# A nanobody interface on the helices of flagellar FliJ

## The starting interface

The starting design was a 124-residue nanobody (VHH) set against a helical face of the flagellar protein FliJ from Bacillaceae. All structures and binding effects described here were computed, not measured.

Target sequence: MADSKTLEKLLDLRDRDKQTAQKDYKLSVERFEDVASEMYTLLKKKEDAEAAYQREIGEAPAFVGSLTSHSEYIAKLKTKIARLQTAVGNARKDMETKQDKLTAAYVETKKFERIIERKKEKHQAVVKAEESKQMDEISTLQFNKNRDW

Starting nanobody: QVQLQESGGGLVQAGESLRLSCAASGGTSSILTMGWFRQAPGKEREFVASISLIFGSTYAMDFVKGRFTISRDNSKNTLYLQMNSLKPEDTAVYYCAAGKRFAPSILEDFYDYWGQGTQVTVSS

Modelled complex:
Amino acid sequence: MADSKTLEKLLDLRDRDKQTAQKDYKLSVERFEDVASEMYTLLKKKEDAEAAYQREIGEAPAFVGSLTSHSEYIAKLKTKIARLQTAVGNARKDMETKQDKLTAAYVETKKFERIIERKKEKHQAVVKAEESKQMDEISTLQFNKNRDW
Amino acid sequence: QVQLQESGGGLVQAGESLRLSCAASGGTSSILTMGWFRQAPGKEREFVASISLIFGSTYAMDFVKGRFTISRDNSKNTLYLQMNSLKPEDTAVYYCAAGKRFAPSILEDFYDYWGQGTQVTVSS
């Protein structure tokens, strides 16, 4: 059975693993957020361009040159968005892998923390029971002493 | 300013179900993720589950998989946590959290806004 010093050392090792996994995860989040924010910006620009195109269709007279320019811009945005989809997917997969590793490290740390806490609870219960026994013995001796008097 | 209000907590017996709600108000257009954390007495606050409001993806701890389900309504202003088969160890204050980041996360520092919490007590 591992002693308390050994368990505390194992907890420290698990905590260092957790900190390493957290750093790796945060870096992967930064990479994901870089590509995700770019894609989000392009999606917003496409949405705005589509709204502008709809307004122009509703105006009279409609100018073909302006409609062609809007349509070409929307097509360029769609192409950029399609190129980013692979990068976003790859970054998300890497980030999710790192999050699973971080989650596993948290679970391992909690396992050791619980083992240490249970050992402390058992020790404190033994100490409290021994203190209660000693107090009962003291009270009994004091009662008998007064009675013999 | 974003405000989160939890509701649906209470006292239940083991094996019963509860549904927690989190209503978000204020400048909610900046919120990209929402999640649930919980804190049992004398313990650190721990992650339960989260959802990306943009991608719809969810992440949840293994200890709640199969029992808890995170979801949102179609308006995207209310987050839910359906908690089934409750156990005494699920007793905690449950907090709703929201963040401006694109990714759901188990890390508290990824969340910018926090509710006041709702007490869930599961008796044996």
């Amino acid at each position: 059975m591992a002693d308390s010093k050994t368990l505390e050392k194992l907890l420290d090792l698990r905590d260092r693993d957790k900190q390493t996994a957290q750093k790796d995860y945060k870096l992967s989040v930064e990479r994901f957020e870089d590509v995700a924010s770019e894609m989000y910006t392009l999606l917003k620009k496409k949405e705005d361009a589509e709204a502008a195109y709809q307004r122009e269709i509703g105006e009279a007279p409609a100018f073909v040159g302006s409609l062609t320019s809007h349509s070409e811009y929307i097509a360029k945005l769609k192409t950029k968005i399609a190129r980013l989809q692979t990068a976003v997917g790859n970054a998300r997969k890497d980030m999710e892998t790192k999050q699973d590793k971080l989650t596993a490290a948290y679970v391992e740390t909690k396992k050791f923390e619980r083992i240490i806490e249970r050992k402390k609870e058992k020790h404190q219960a033994v100490v409290k029971a021994e203190e209660s026994k000693q107090m009962d013995e003291i009270s009994t001796l004091q009662f008998n002493k007064n009675r013999d008097w | 300013q974003v405000q989160l209000q939890e509701s649906g907590g209470g006292l239940v017996q083991a094996g019963e179900s509860l549904r927690l709600s989190c209503a978000a108000s204020g400048g909610t257009s900046s919120i990209l993720t929402m999640g649930w954390f919980r804190q049992a007495p004398g313990k650190e606050r721990e992650f339960v589950a989260s959802i990306s409001l943009i991608f719809g993806s969810t992440y949840a701890m293994d200890f709640v998989k199969g029992r808890f389900t995170i979801s949102r309504d179609n308006s995207k202003n209310t987050l839910y946590l359906q908690m089934n088969s409750l156990k005494p160890e699920d007793t905690a204050v449950y907090y709703c959290a929201a963040g401006k980041r694109f990714a759901p996360s188990i890390l508290e520092d990824f969340y910018d806004y926090w509710g006041q919490g709702t007490q869930v007590t599961v008796s044996s």

Residues are numbered sequentially along each chain, not by an antibody scheme. The nanobody's CDR3 made most of the contacts. Its F102 lay against target E33, A36, S37 and Y40, with A103 on F32 and M95, and I106, L107 and F110 covering a patch around Y25, K26, V29 and L102. Binder R101 and D109 formed salt bridges with target E33 and K26, and S105 hydrogen-bonded to Y25.

From CDR2, I54 rested on target Y40 and Y59 engaged Q99, D100 and T103. In the framework, M61 touched target T103, E44 paired with K110, and K43 sat near the like charge of R114.

Mutations are all in the binder. Each round was built on and compared with the template, the best design up to that point.

## CDR2 and CDR3 across the helical face

In round 1, Y59R/F110G was predicted to be damaging. In CDR2, arginine kept the packing on target Q99 and formed a salt bridge with D100, but gave up the tyrosine's hydrogen bond to T103. In CDR3, glycine removed the ring that had covered target Y25, K26 and V29. The loop also shifted, with Y25 hydrogen-bonding to the I106 backbone instead of P104 and S105. An exposed charge pair may have been poor compensation for the lost aromatic surface. The template was unchanged.

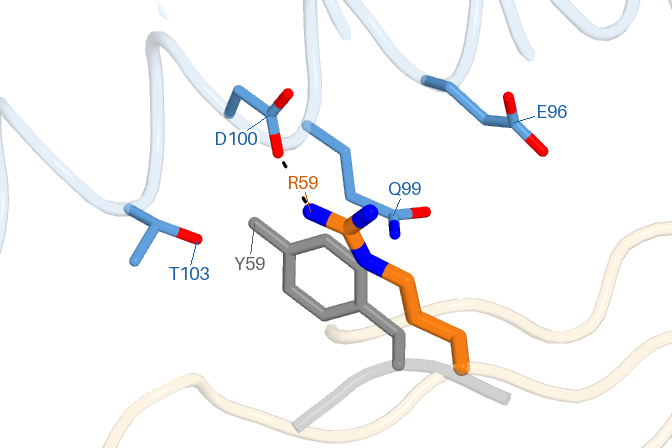
Y59R is shown with target E96, Q99, D100 and T103, with the old side chain in gray, the new one in orange and target residues in blue. In every panel, a dashed line is a polar contact in that particular model; a bond that most other predictions lack is treated as absent in the text.

Round 2 introduced R101I/D109Q, which was predicted to be tolerated, leaving the design about level with the template. Both CDR3 salt bridges gave way to neutral contacts: I101 packed on target E33, and Q109 both packed on and hydrogen-bonded to K26. The A103 backbone also gained a hydrogen bond to E33. The charge pairs thus appeared replaceable, perhaps because water weakens such interactions at a protein surface. With no clear gain, the mutations were not kept.

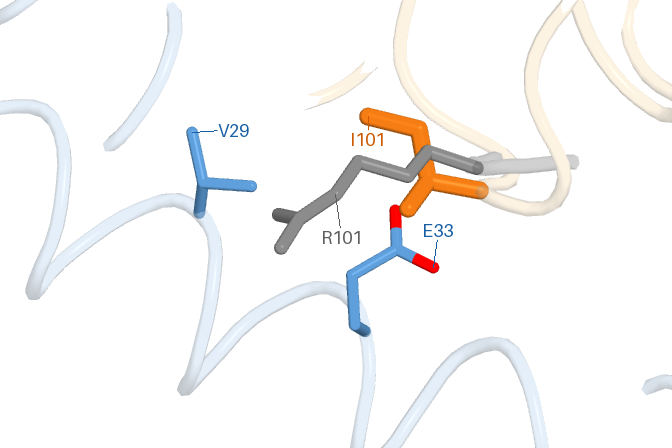
R101I is shown beside target V29 and E33.

The predicted effect of F55R/A103D/F110M in round 3 was strongly negative, and it was discarded. No reliable binding mode emerged. In the template, F55 of CDR2 only grazed target F32, A103 lay on F32 and M95, and F110 covered the Y25 patch. An aspartate placed against nonpolar side chains is costly to strip of water, which made A103D a plausible culprit, though the other changes could have contributed.

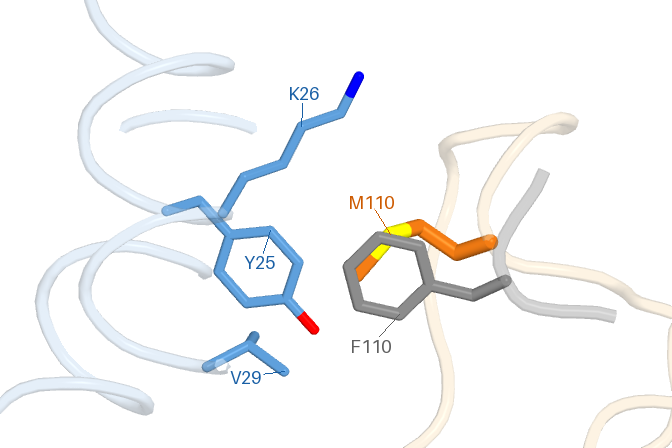
F110M is shown with target Y25, K26 and V29.

In round 4, the CDR2 pair F55T/Y59N was predicted to be severely damaging and was dropped. The complex could not be modelled with confidence. Both aromatic residues had become short polar ones, and asparagine probably lacked the reach to pack on target Q99 while bonding to D100 and T103. F55 may also have mattered more than its faint contact with F32 suggested.

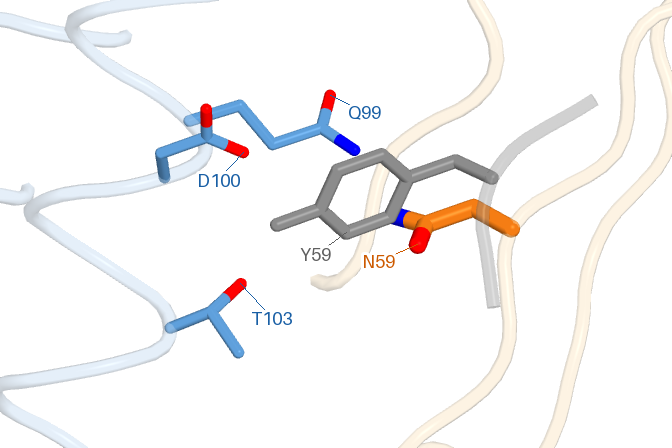
Y59N is shown with target Q99, D100 and T103.

## CDR3 and its neighbours around target Y25 and F32

Round 5 tested S30R/F102Y, which was predicted to be advantageous and became the template. Position 30, in CDR1, made no persistent target contact as either serine or arginine. Y102 preserved the packing on target E33, A36, S37 and Y40 and extended it to F32, while in this design F55 settled onto F32 and A36. Tyrosine keeps the flat ring and adds a polar tip, which may suit this partly polar surface. The contacts pointed to F102Y, but its effect was not separated from that of S30R.

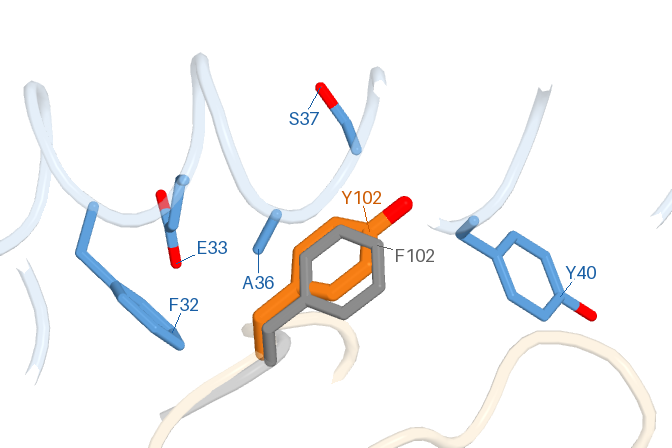
F102Y is shown with target F32, E33, A36, S37 and Y40.

For A103P/L107M/F110S in round 6, the predicted effect was strongly negative, so the template stood. The nanobody had no well-defined placement. Proline restricts the backbone and removes its amide hydrogen, possibly distorting CDR3 where it met target F32 and M95. At the same time, the branched leucine on target Q22, Y25, K26 and L102 became a more flexible methionine, and serine withdrew the neighbouring ring from the Y25 patch.

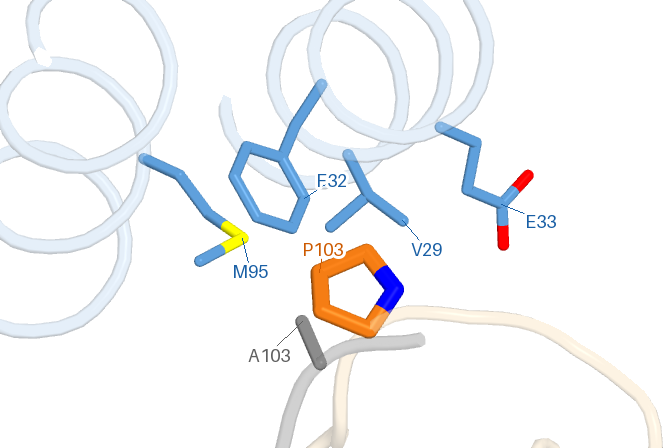
A103P is shown with target V29, F32, E33 and M95.

F55M/F110W, in round 7, was predicted to be highly damaging and was rejected. W110 touched the same target residues as phenylalanine, Y25, K26 and V29, whereas M55 kept F32 but lost A36. Elsewhere, binder A103 moved from F32 toward V29, I54 lost Y40, and Y102 lost S37. These losses suggested that a bulkier ring, a less rigid residue at 55, or both had unsettled the fit, even though the side chains remained hydrophobic.

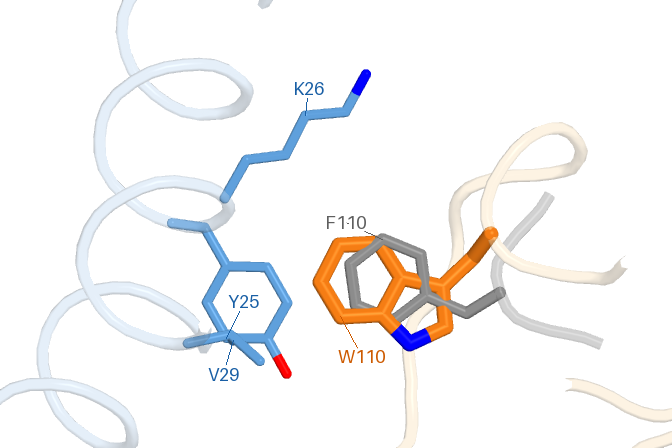
F110W is shown with target Y25, K26 and V29.

Round 8 combined Y59L/S105T/F110Y, with a strongly negative predicted effect, and none was retained. L59 still packed on target Q99 but could not make the tyrosine's hydrogen bonds to D100, T103 and the Q99 backbone. T105 preserved the hydrogen bond to Y25, while Y110 kept K26 and V29 but left Y25. The salt bridges from binder E44 to K110 and from R101 to E33 also disappeared, as did a backbone hydrogen bond from I106 to Q99. A new bond from the A103 backbone to E33 apparently did not offset this thinning of the polar network.

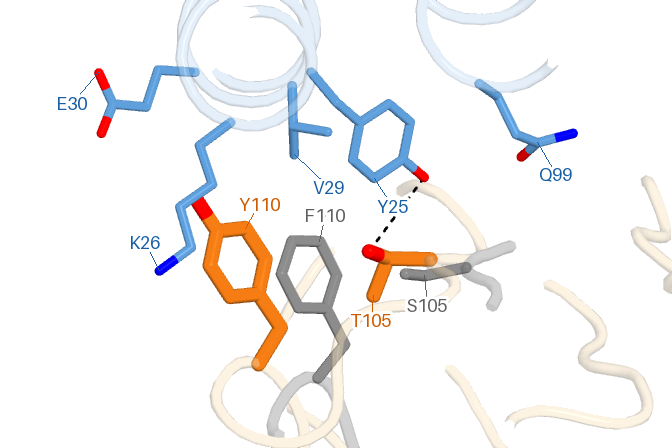
F110Y and S105T are shown with target Y25, K26, V29, E30 and Q99.

In round 9, Y102L/F110A was predicted to be very damaging and was set aside. No dependable complex was obtained. CDR3 had lost both the ring spanning target F32 to Y40 and the ring on the Y25 patch. Since a binding mode had survived glycine at 110 in round 1, the additional loss at 102 was probably important, with leucine too small to cover the same surface.

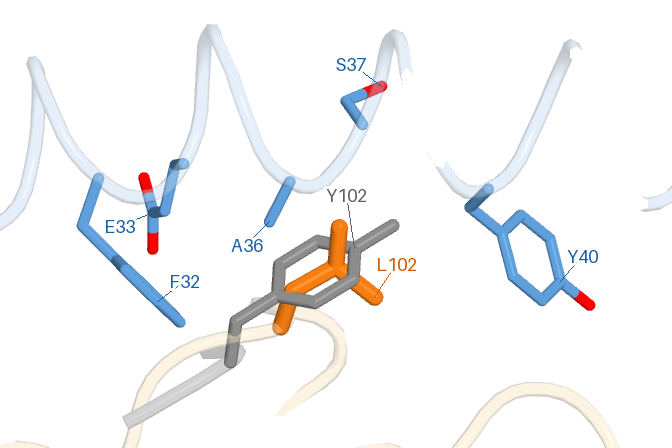
Y102L is shown with target F32, E33, A36, S37 and Y40.

The round 10 mutations, F55V/R101Y/A103M, had a strongly negative predicted effect and were not adopted. The binding mode was again uncertain. Valine shortened the side chain that had lain on target F32 and A36, tyrosine removed the charge facing E33, and methionine added bulk where alanine met F32 and M95. A neutral residue at 101 had been accommodated in round 2, so altered shape seemed a likelier explanation than lost charge.

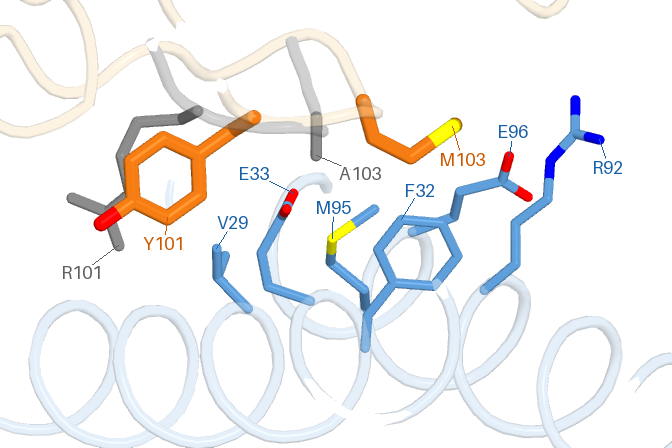
A103M and R101Y are shown with target V29, F32, E33, R92, M95 and E96.

## The CDR2 side of the interface and adjoining CDR3

In round 11, S52N/L53F/S57D was predicted to be advantageous, and all three were carried into a new template. None of the original CDR2 residues had made a lasting target contact, and neither did N52 or F53. D57, however, packed against target R92 and formed a salt bridge with it, extending the interface to a previously unpaired positive charge. In this design F55 also reached M39. The new charge pair was the most direct explanation, although N52 and F53 might have helped shape the loop.

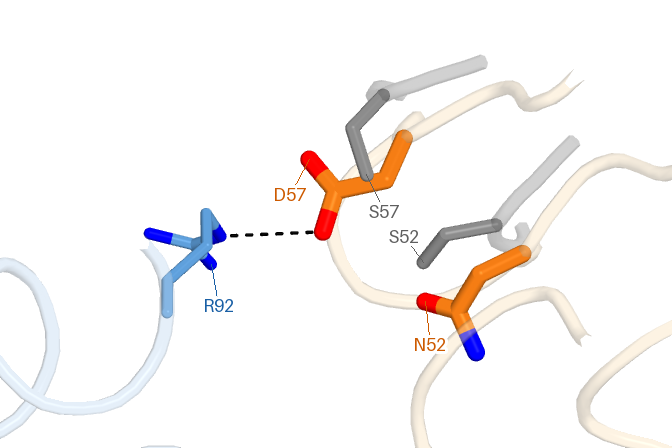
S57D and S52N are shown with target R92.

D57W/A103I/L107I followed in round 12 and was predicted to be severely damaging, leaving the template in place. W57 packed on target F32 and R92 but forfeited the salt bridge. I103 added packing on V29 and a backbone hydrogen bond to E33, whereas I107 lost the leucine's contact with Y106. Binder F55 came away from F32 and A36, and E44 from K110. The larger residues at 57 and 103 may have crowded F55 off F32, gaining contacts at the expense of established ones.

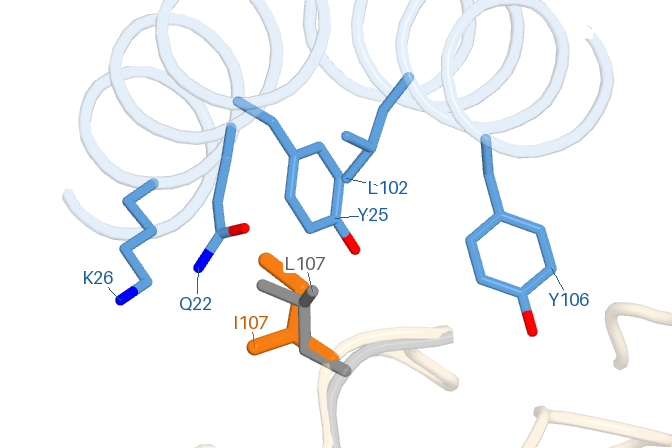
L107I is shown with target Q22, Y25, K26, L102 and Y106.

The predicted effect of Y102F/S105A in round 13 was strongly negative, and the pair was abandoned. Removing these two CDR3 hydroxyl groups left no credible placement on the target. Y102 had packed on target E33, A36, S37 and Y40, and S105 had hydrogen-bonded to Y25. Phenylalanine at 102 had supported a complex in the starting design, so suspicion fell on S105A or on the combination, although the surrounding sequence now differed.

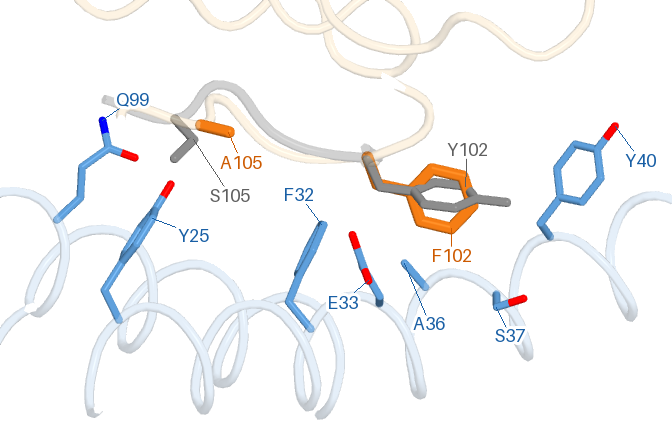
Y102F and S105A are shown with target Y25, F32, E33, A36, S37, Y40 and Q99.

Round 14 brought F55V/D57P/Y59Q, which was predicted to be highly damaging and was not kept. The bound arrangement could not be resolved. Valine reduced the side chain covering target F32, A36 and M39, proline removed the partner for R92 while constraining CDR2, and glutamine replaced the ring on Q99. Much of this loop's contact surface had therefore changed at once.

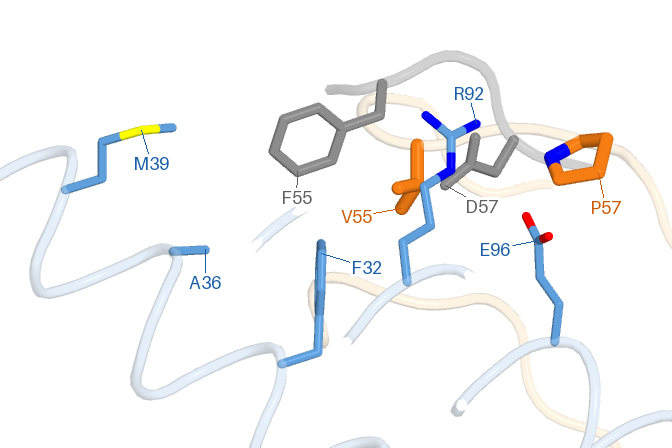
F55V and D57P are shown with target F32, A36, M39, R92 and E96.

F55A/Y59Q in round 15 also had a strongly negative predicted effect, and the template was retained. No confident complex formed even with D57 available to pair with target R92. Glutamine can hydrogen-bond but lacks tyrosine's rigid surface, and alanine offers little to F32, A36 and M39. As in round 4, the result implied that at least one of these CDR2 rings was needed, without showing which.

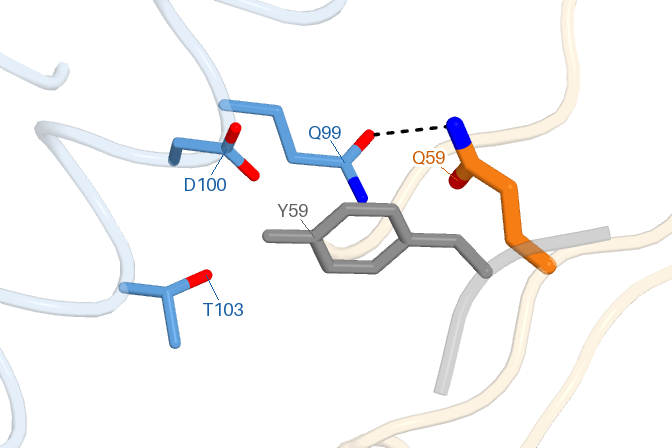
Y59Q is shown with target Q99, D100 and T103.

## The resulting interface

The best design was the round 11 template, carrying S30R/S52N/L53F/S57D/F102Y. Its predicted advantage over the start was large, and its interface was modelled with moderate confidence.

Final nanobody: QVQLQESGGGLVQAGESLRLSCAASGGTSRILTMGWFRQAPGKEREFVASINFIFGDTYAMDFVKGRFTISRDNSKNTLYLQMNSLKPEDTAVYYCAAGKRYAPSILEDFYDYWGQGTQVTVSS

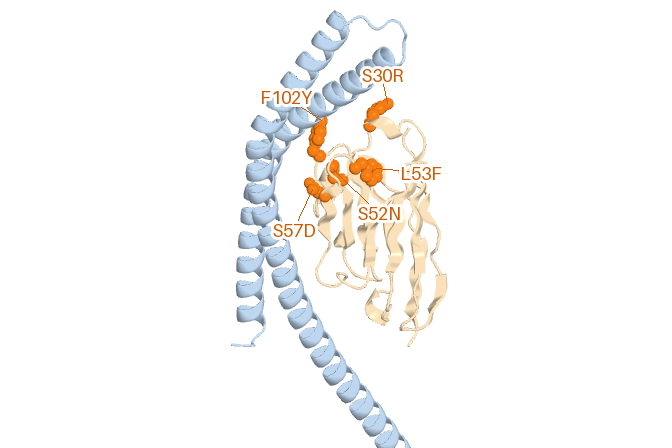
The whole final complex is shown with the target in pale blue, the binder in pale orange and side chains that differ from the start as orange spheres.

The predictions favored aromatic coverage of the FliJ helices: binder F55 on target F32, A36 and M39, Y102 along E33 to Y40, and F110 on Y25, K26 and V29. They also favored a small alanine at 103 against F32 and M95, with aliphatic I106 and L107 around target L102 and Y106. The preferred polar contacts were Y59 to D100 and T103, a hydroxyl at 105 for Y25, and an acid at 57 for R92. The charges at binder 101 and 109 appeared negotiable.

Changes to avoid, on these predictions, were replacing F55, Y59 or F110, even with similar residues, losing the ring at 102, and putting charge, proline or bulk at 103. Because mutations were always made in groups, these preferences describe the combinations tested more securely than any single position.